The target is a TonB C-terminal domain-containing protein from Rufibacter sp. DG15C.

Target sequence: MPTQDSTKVYSKEEVDAQAFFAPKKNSKNDLYNLMRFISKEYRFPGAAIRYGLSGDVLLLFTVDKQGNLTDFKVDKPMYPEIEAELIRVVQLTSGQWKPAMKDDKVVNSMFTLPWKFSVR

Starting nanobody, numbered sequentially along the chain: QVQLQESGGGLVQAGGSLRLSCAASGRTSIIFRMGWFRQAPGKEREFVATIRWGDGKTYYTDSVKGRFTISRDNAKNTVYLQMNSLKPDDTAVYYCAARRFEFIDEIVEELFLYWGQGTQVTVSS

Structure prediction before any mutation:
């Protein structure tokens, strides 16, 4: 009988199926819904436009067993306002995620989102 | 907030050439990548070529490599598709598209949010 720690956050490598953003009942398990949502909702801060900033961001967060998003972290933070807007936009999807699965049970999992931007 | 306008389509004999243009207007500073897609009668829309705005890196679908060249003019916010050695199989509506971000280094149609209305290219035998 597998033991499930209700507080454990599983890595991508530990789960059988990753969590995904599922805004509709029949949403597919892929990244495209999330990527499209971010692409529509993201608003560059004035400084990014003014100075023509570019960068790579790695956003990490937990998708819990209820499909809520918590524990946002940016790996190697560089541009606080740009990164905060990304977090804000991703947080709008909280509650609309299908959780990760391990051994046919929902689990808390870490989600990693790479994101690249370039303002000219 | 970005508008795309294609031009340069038309009727051409097999073996001929055409140059498509796509002018971007509006908030063009937020464009990360522009590209071309095409849809032949009765087929799904497919990727043709794309160019990354920052460094000019290009990608092509296999069937057009060596015949088509994508390029950009930063001053005019315009992307071009030079199509040489055209074949009847290249007949399609060609769409210009742009996207704001990159999440993965793959060409994913769903991430292109801004689209032109398309321009018809017809290659007669």

Every structure and binding outcome here is computed, not measured.

Design 1 makes S29D, F32Y and F101L. The binder's Ser29 forms a backbone hydrogen bond with target Arg120, Phe32 lies along target strand residues Lys116 to Ser118, and Phe101 nestles among target Ser39, Tyr42, Phe44, Trp115 and Phe117. According to the prediction, this variant binds far worse than the starting nanobody. No reliable pose emerges. Leucine may underfill the aromatic pocket, though any of the substitutions could be responsible.

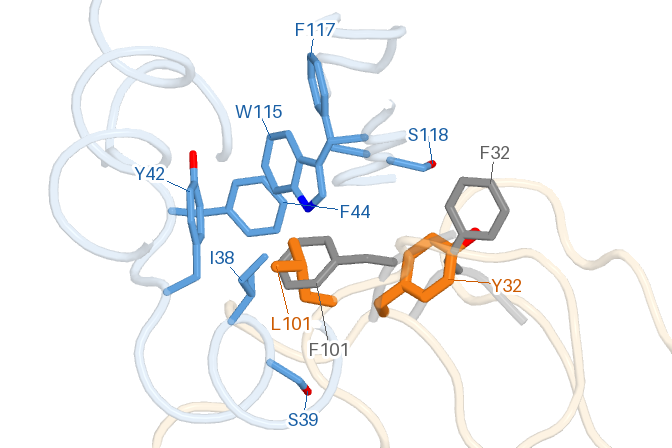
F101L and F32Y near target Tyr42, Phe44, Trp115 and Phe117, with old side chains gray, new ones orange and target residues blue. Each close-up shows one of several predicted models, with close polar atoms joined by dashes; a bond that most other predictions lack is treated as absent in the text.

Design 2 combines S29L and F101W with F103L, whose original ring contacts target Met35, Ile38 and Trp115. Versus the starting nanobody, it is probably a much weaker binder. The model cannot place it convincingly. Tryptophan might crowd one pocket while leucine leaves a gap in its neighbor.

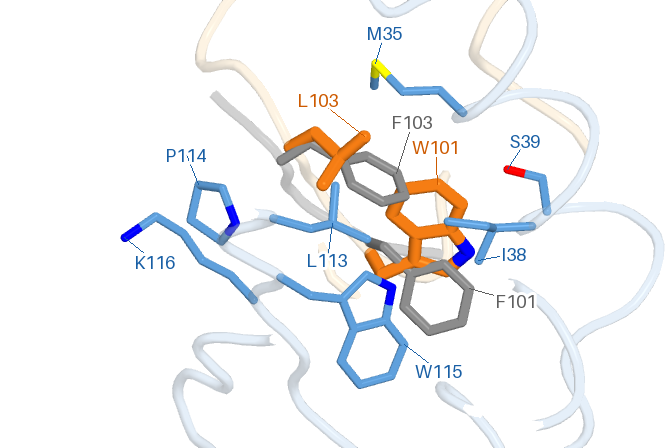
F101W and F103L with target Met35, Ile38 and Trp115.

Design 3 makes R27W and E110G. The binder's Arg27 has no lasting contact, and Glu110 rests against target Arg36. The predicted result is a gain in binding, making this the current lead. Trp27 reaches target Ile49, Gly110 only grazes target Tyr32 and Arg36, and binder Leu111 now meets Arg36. The new hydrophobic contact, or a loop that settles more easily, could explain it.

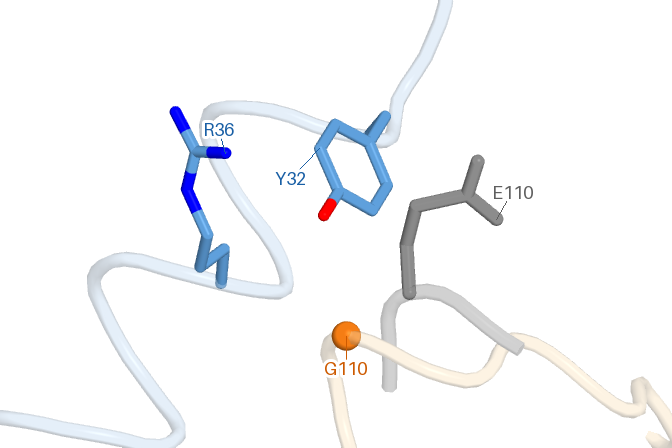
E110G beside target Tyr32 and Arg36.

Design 4 pairs W53D with F101V. The binder's Trp53 lies against target Arg120, and Phe101 occupies the aromatic pocket, here also touching target Ile38. Given these substitutions, the binder will likely bind far worse than the current lead. Its position becomes uncertain. Aspartate could in principle pair with arginine, but valine is probably too short to replace the ring.

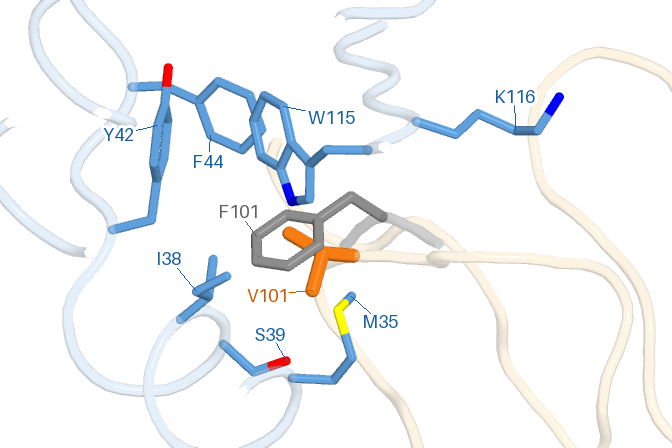
F101V with target Tyr42, Phe44 and Trp115.

Design 5 makes F101P and F103L, replacing the two CDR3 rings that share target Ile38 and Trp115. For this variant, the modelled interface binds far worse. No dependable complex forms, plausibly because both replacements bury less surface and proline also constrains the backbone.

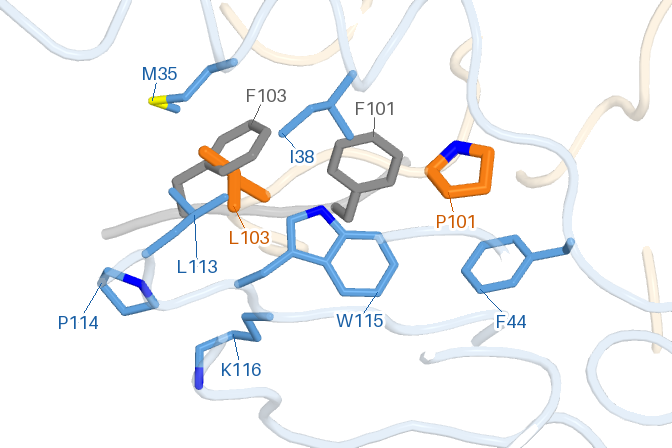
F101P and F103L near target Met35, Phe44 and Trp115.

Design 6 makes F32N and V108L. The binder's Phe32 covers the target strand, and Val108 touches target Tyr32. According to the prediction, it binds worse than the current lead. Leu108 keeps the tyrosine contact, while Asn32 trades broad packing for a hydrogen bond to the backbone of target Ser118. That polar bond probably does not repay the loss of the ring.

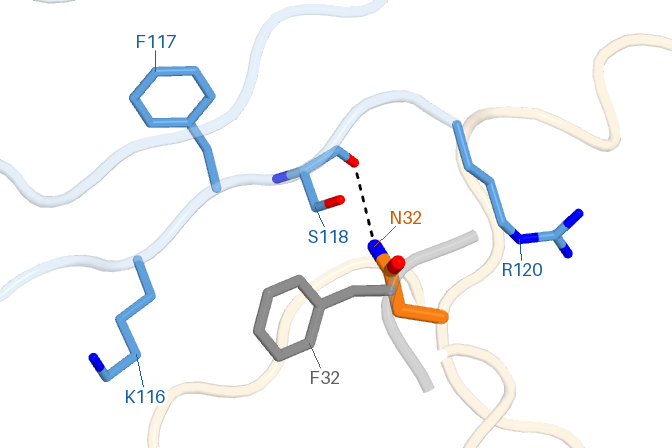
F32N beside target Lys116, Phe117 and Ser118.

Design 7 makes R99L, E102Q and I104F. The binder's Arg99 has no stable contact, Glu102 bonds backbone to backbone with target Lys116, and Ile104 just brushes target Pro114. Versus the current lead, this is probably the stronger binder, and all three substitutions carry forward. Leu99 stays off the target, Gln102 keeps the bond and packs against Lys116, and Phe104 spreads across target Leu31, Met35 and Pro114. Covering this hydrophobic patch is the likeliest benefit, although it is not tested alone.

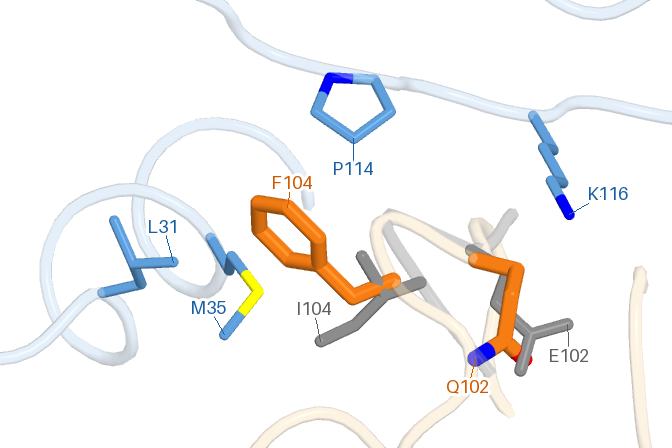
E102Q and I104F with target Leu31, Met35, Pro114 and Lys116.

Design 8 makes F101Y in the aromatic pocket and G110Y, where glycine skims target Arg36. The computed result is a large loss of binding relative to the current lead. No trustworthy pose remains. The pocket may not accommodate a hydroxyl, or position 110 may lack room for a ring.

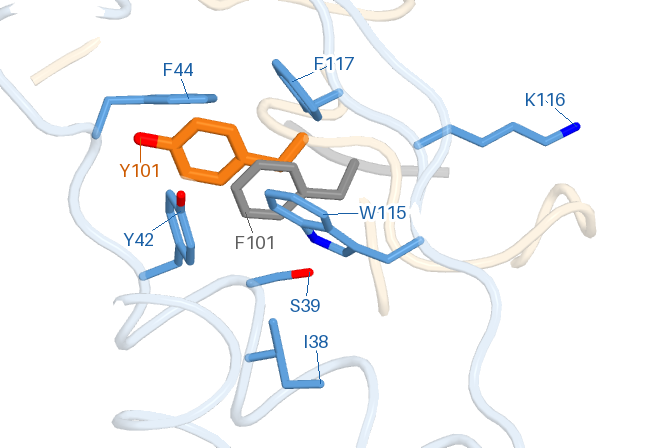
F101Y overlaid on the earlier design's pose, near target Tyr42, Phe44 and Phe117.

Design 9 makes S29G, L111F and L113S. The binder's Ser29 bonds to target Arg120, its Leu111 contacts target Met35 and Arg36, and its Leu113 contacts target Ser39 and Lys40. With these substitutions, it will likely bind far worse. Gly29 loses the bond, Phe111 shifts to target Tyr32 and Met35, and Ser113 scarcely reaches Ser39. The grip appears to loosen on both the target's helix and its tail.

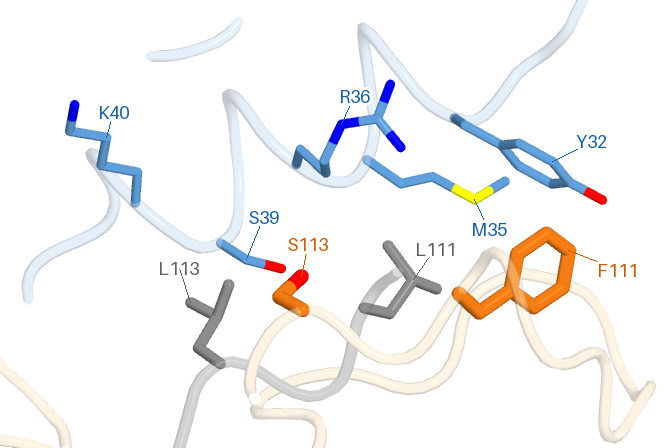
L111F and L113S along target Met35, Arg36, Ser39 and Lys40.

Design 10 makes R33A, I107V and V108P. Of the old residues, only Val108 steadily touches the target, at Tyr32. For this variant, the predicted interface binds better, and it becomes the current lead. Ala33 and Val107 make no lasting contact, but Pro108 meets both target Tyr32 and Met35, and binder Gly110 gains a backbone hydrogen bond to target Arg36. Proline may hold the loop in a shape that suits the helix.

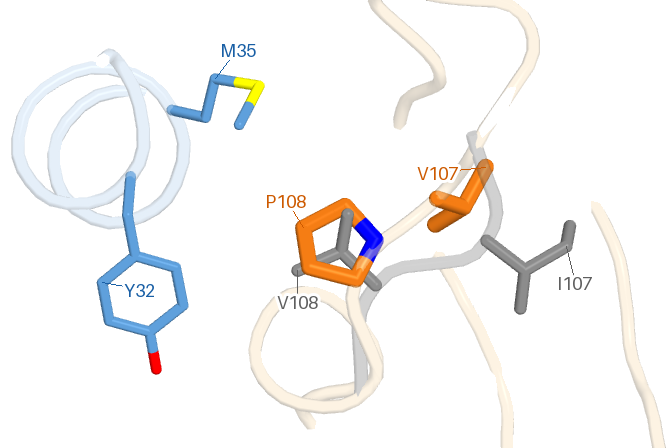
V108P and I107V near target Tyr32 and Met35.

Design 11 makes S29T, F101Y and L113R, at the binder's contacts with target Arg120, the aromatic pocket, and target Ser39 and Lys40, respectively. According to the prediction, it binds far worse than the current lead. The pose is unresolved. Tyr101 is again suspect, and arginine near Lys40 could add charge repulsion.

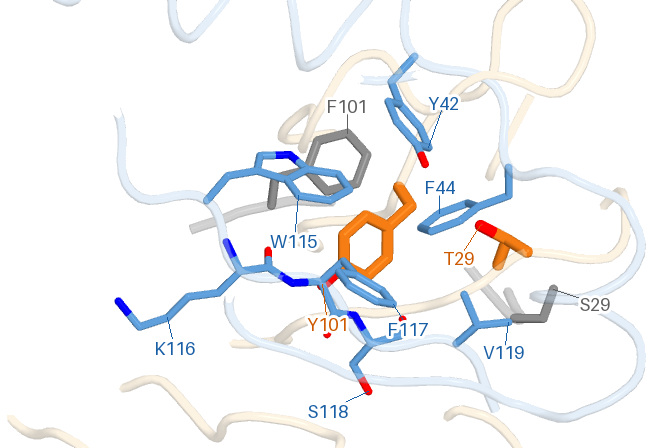
F101Y and S29T overlaid on the earlier design's pose, with target Phe44, Phe117 and Val119.

Design 12 makes W27R and W53L. The binder's Trp27 no longer has a steady contact, while Trp53 leans on target Arg120. Versus the current lead, it is probably the stronger binder and takes its place. The restored Arg27 stays clear of the target, Leu53 keeps the packing, and binder Thr28 regains a backbone hydrogen bond to Arg120. A smaller neighbor may let that arginine settle against CDR1.

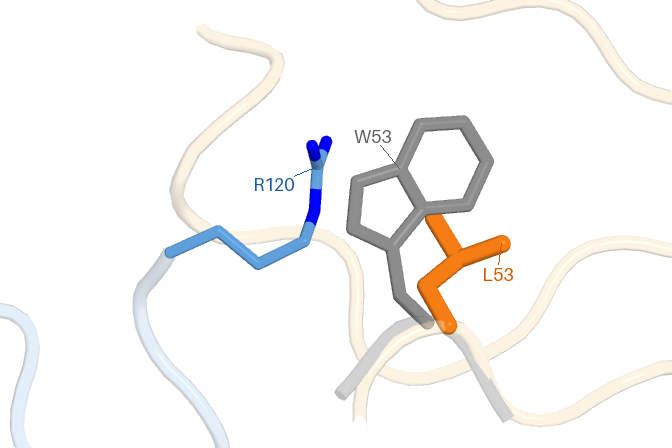
W53L beside target Arg120.

Design 13 makes R100K, Q102A and F103I. The binder's Arg100 hydrogen-bonds to the backbone of target Ser39 and Tyr42, Gln102 pairs with target Lys116, and Phe103 contacts target Met35, Ile38, Leu113 and Trp115. The predicted result is a large loss of binding. Lys100 and Ala102 preserve the hydrogen bonds, but Ile103 leaves Ile38 and Trp115, reaching target Leu31 and Pro114 instead. Binder Phe101 also loses target Tyr42, Phe44 and Phe117, which suggests that the two rings seat each other.

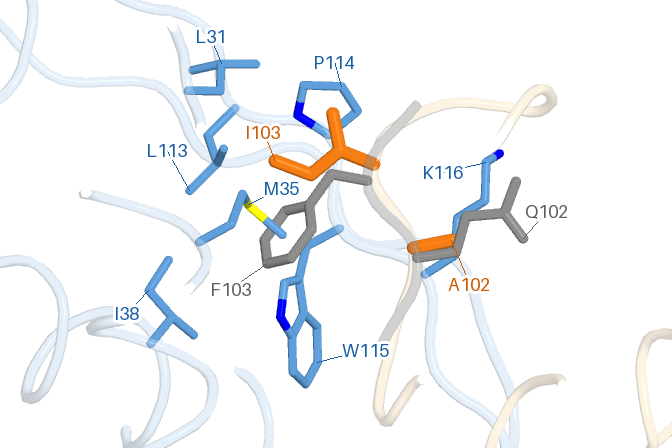
F103I and Q102A with target Met35, Ile38, Trp115 and Lys116.

Design 14 makes S29F and L53W, both at contacts with target Arg120, and Q102E, opposite target Lys116. So changed, the binder will likely bind far worse. The model finds no convincing arrangement. Trp53 and Glu102 both occur in earlier leads, so suspicion falls on Phe29, which may disturb the backbone pairing.

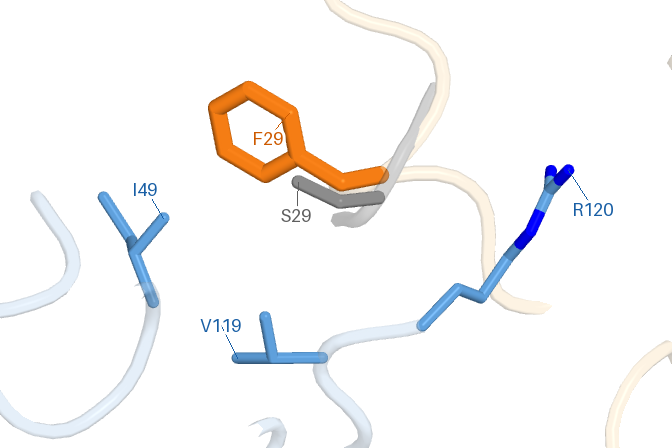
S29F near target Ile49, Val119 and Arg120.

Design 15 makes F32M, P108F and L111N. The binder's Phe32 covers the target strand, while Pro108 and Leu111 share target Met35 on the helix. For this variant, the computed interface binds far worse. It has no reliable pose. Losing a flat ring, a loop constraint and a hydrophobic contact together may be too much.

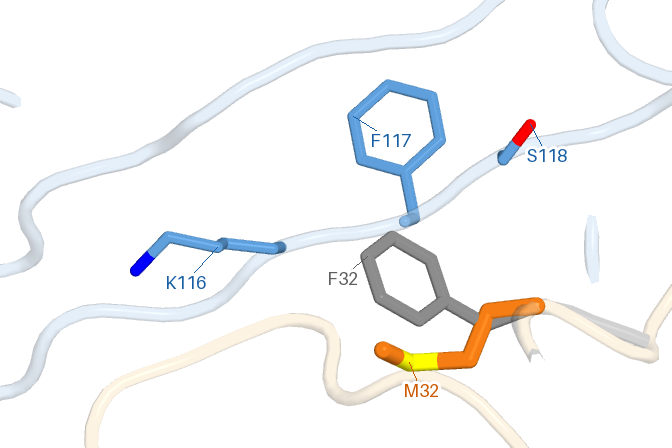
F32M overlaid on the earlier design's pose, beside target Lys116, Phe117 and Ser118.

Design 16 makes F101W and F103D, at the two rings that contact target Trp115. According to the prediction, it binds far worse than the current lead. Its placement is again uncertain. Burying aspartate among hydrophobic side chains should be costly, and tryptophan may be oversized.

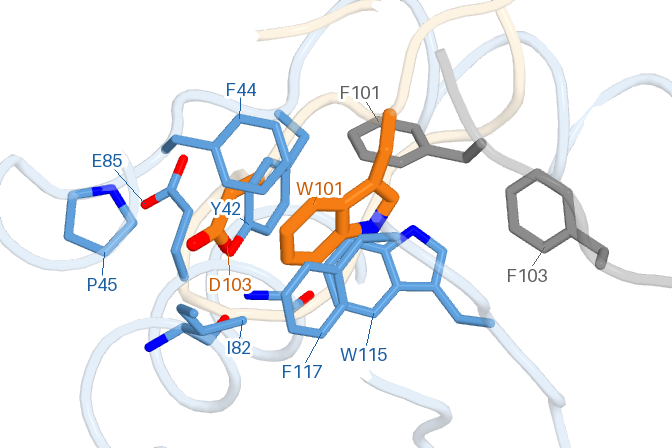
F101W and F103D overlaid on the earlier design's pose, with target Tyr42, Phe44, Trp115 and Phe117.

Design 17 makes L53W, F104T and G110E. The binder's Leu53 touches target Arg120, Phe104 covers target Leu31, Met35 and Pro114, and Gly110 bonds to target Arg36. Versus the current lead, it is probably a much weaker binder. Trp53 and Glu110 maintain their contacts, and Glu110 adds packing on target Tyr32 and Arg36, but Thr104 hardly reaches Leu31. Uncovering the hydrophobic patch is the likeliest cost, though both reversions may contribute.

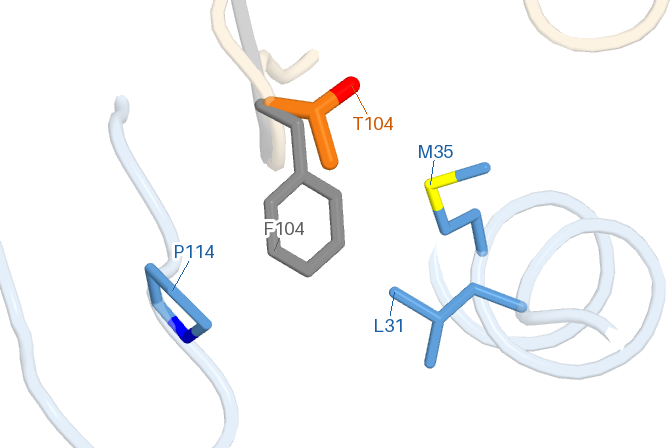
F104T with target Leu31, Met35 and Pro114.

Design 18 makes F103Y and F104L, at neighboring rings that both contact target Met35. The modelled result is a large loss of binding. Tyr103 hydrogen-bonds to the Met35 backbone but loses target Leu113, and Leu104 retains only target Leu31. Once more, a new polar bond seems not to compensate for reduced packing.

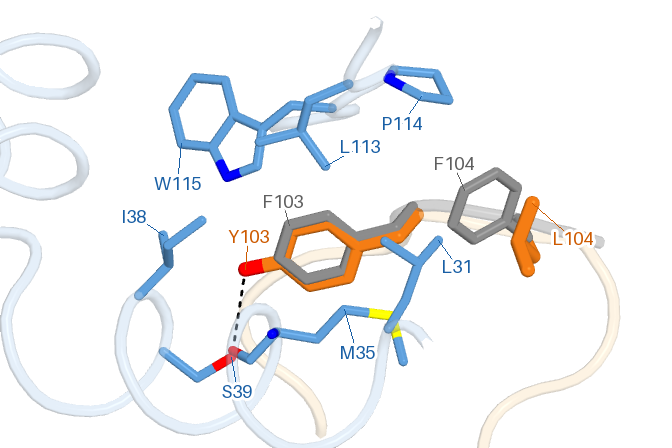
F103Y and F104L with target Leu31, Met35, Leu113 and Pro114.

The best overall is design 12, which has a confidently modelled interface and is predicted to bind far better than the starting nanobody. It carries R33A, W53L, R99L, E102Q, I104F, I107V, V108P and E110G.

Final sequence: QVQLQESGGGLVQAGGSLRLSCAASGRTSIIFAMGWFRQAPGKEREFVATIRLGDGKTYYTDSVKGRFTISRDNAKNTVYLQMNSLKPDDTAVYYCAALRFQFFDEVPEGLFLYWGQGTQVTVSS

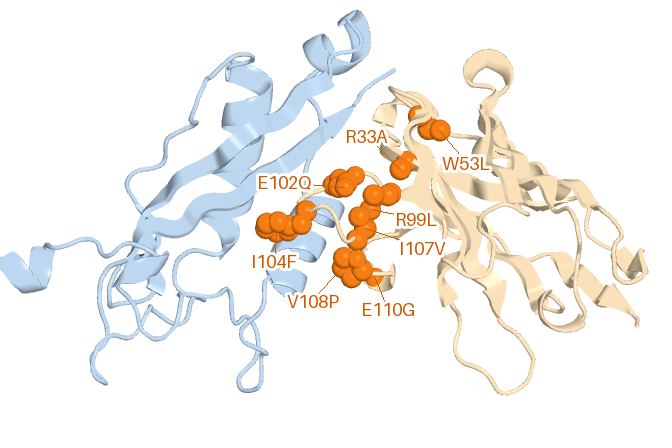
The final complex, with the target pale blue, the binder pale orange and side chains that differ from the start as orange spheres.

Because substitutions always come in groups, preferences at single positions are inferences. The predictions favor phenylalanine at binder positions 101, 103 and 104, filling the hydrophobic surface between the target's helix and strand, and at 32, covering the strand. They favor compact Pro108 and Gly110, with Leu111 and Leu113, along the helix, and Ser29 and Leu53 around target Arg120. Binder Arg100 and Gln102 supply hydrogen bonds to the target backbone, though these bonds alone do not appear sufficient.

The predictions argue against replacing Phe101 or Ser29, since every design that does so fares far worse, and against shrinking the other rings or trading their packing for polar groups.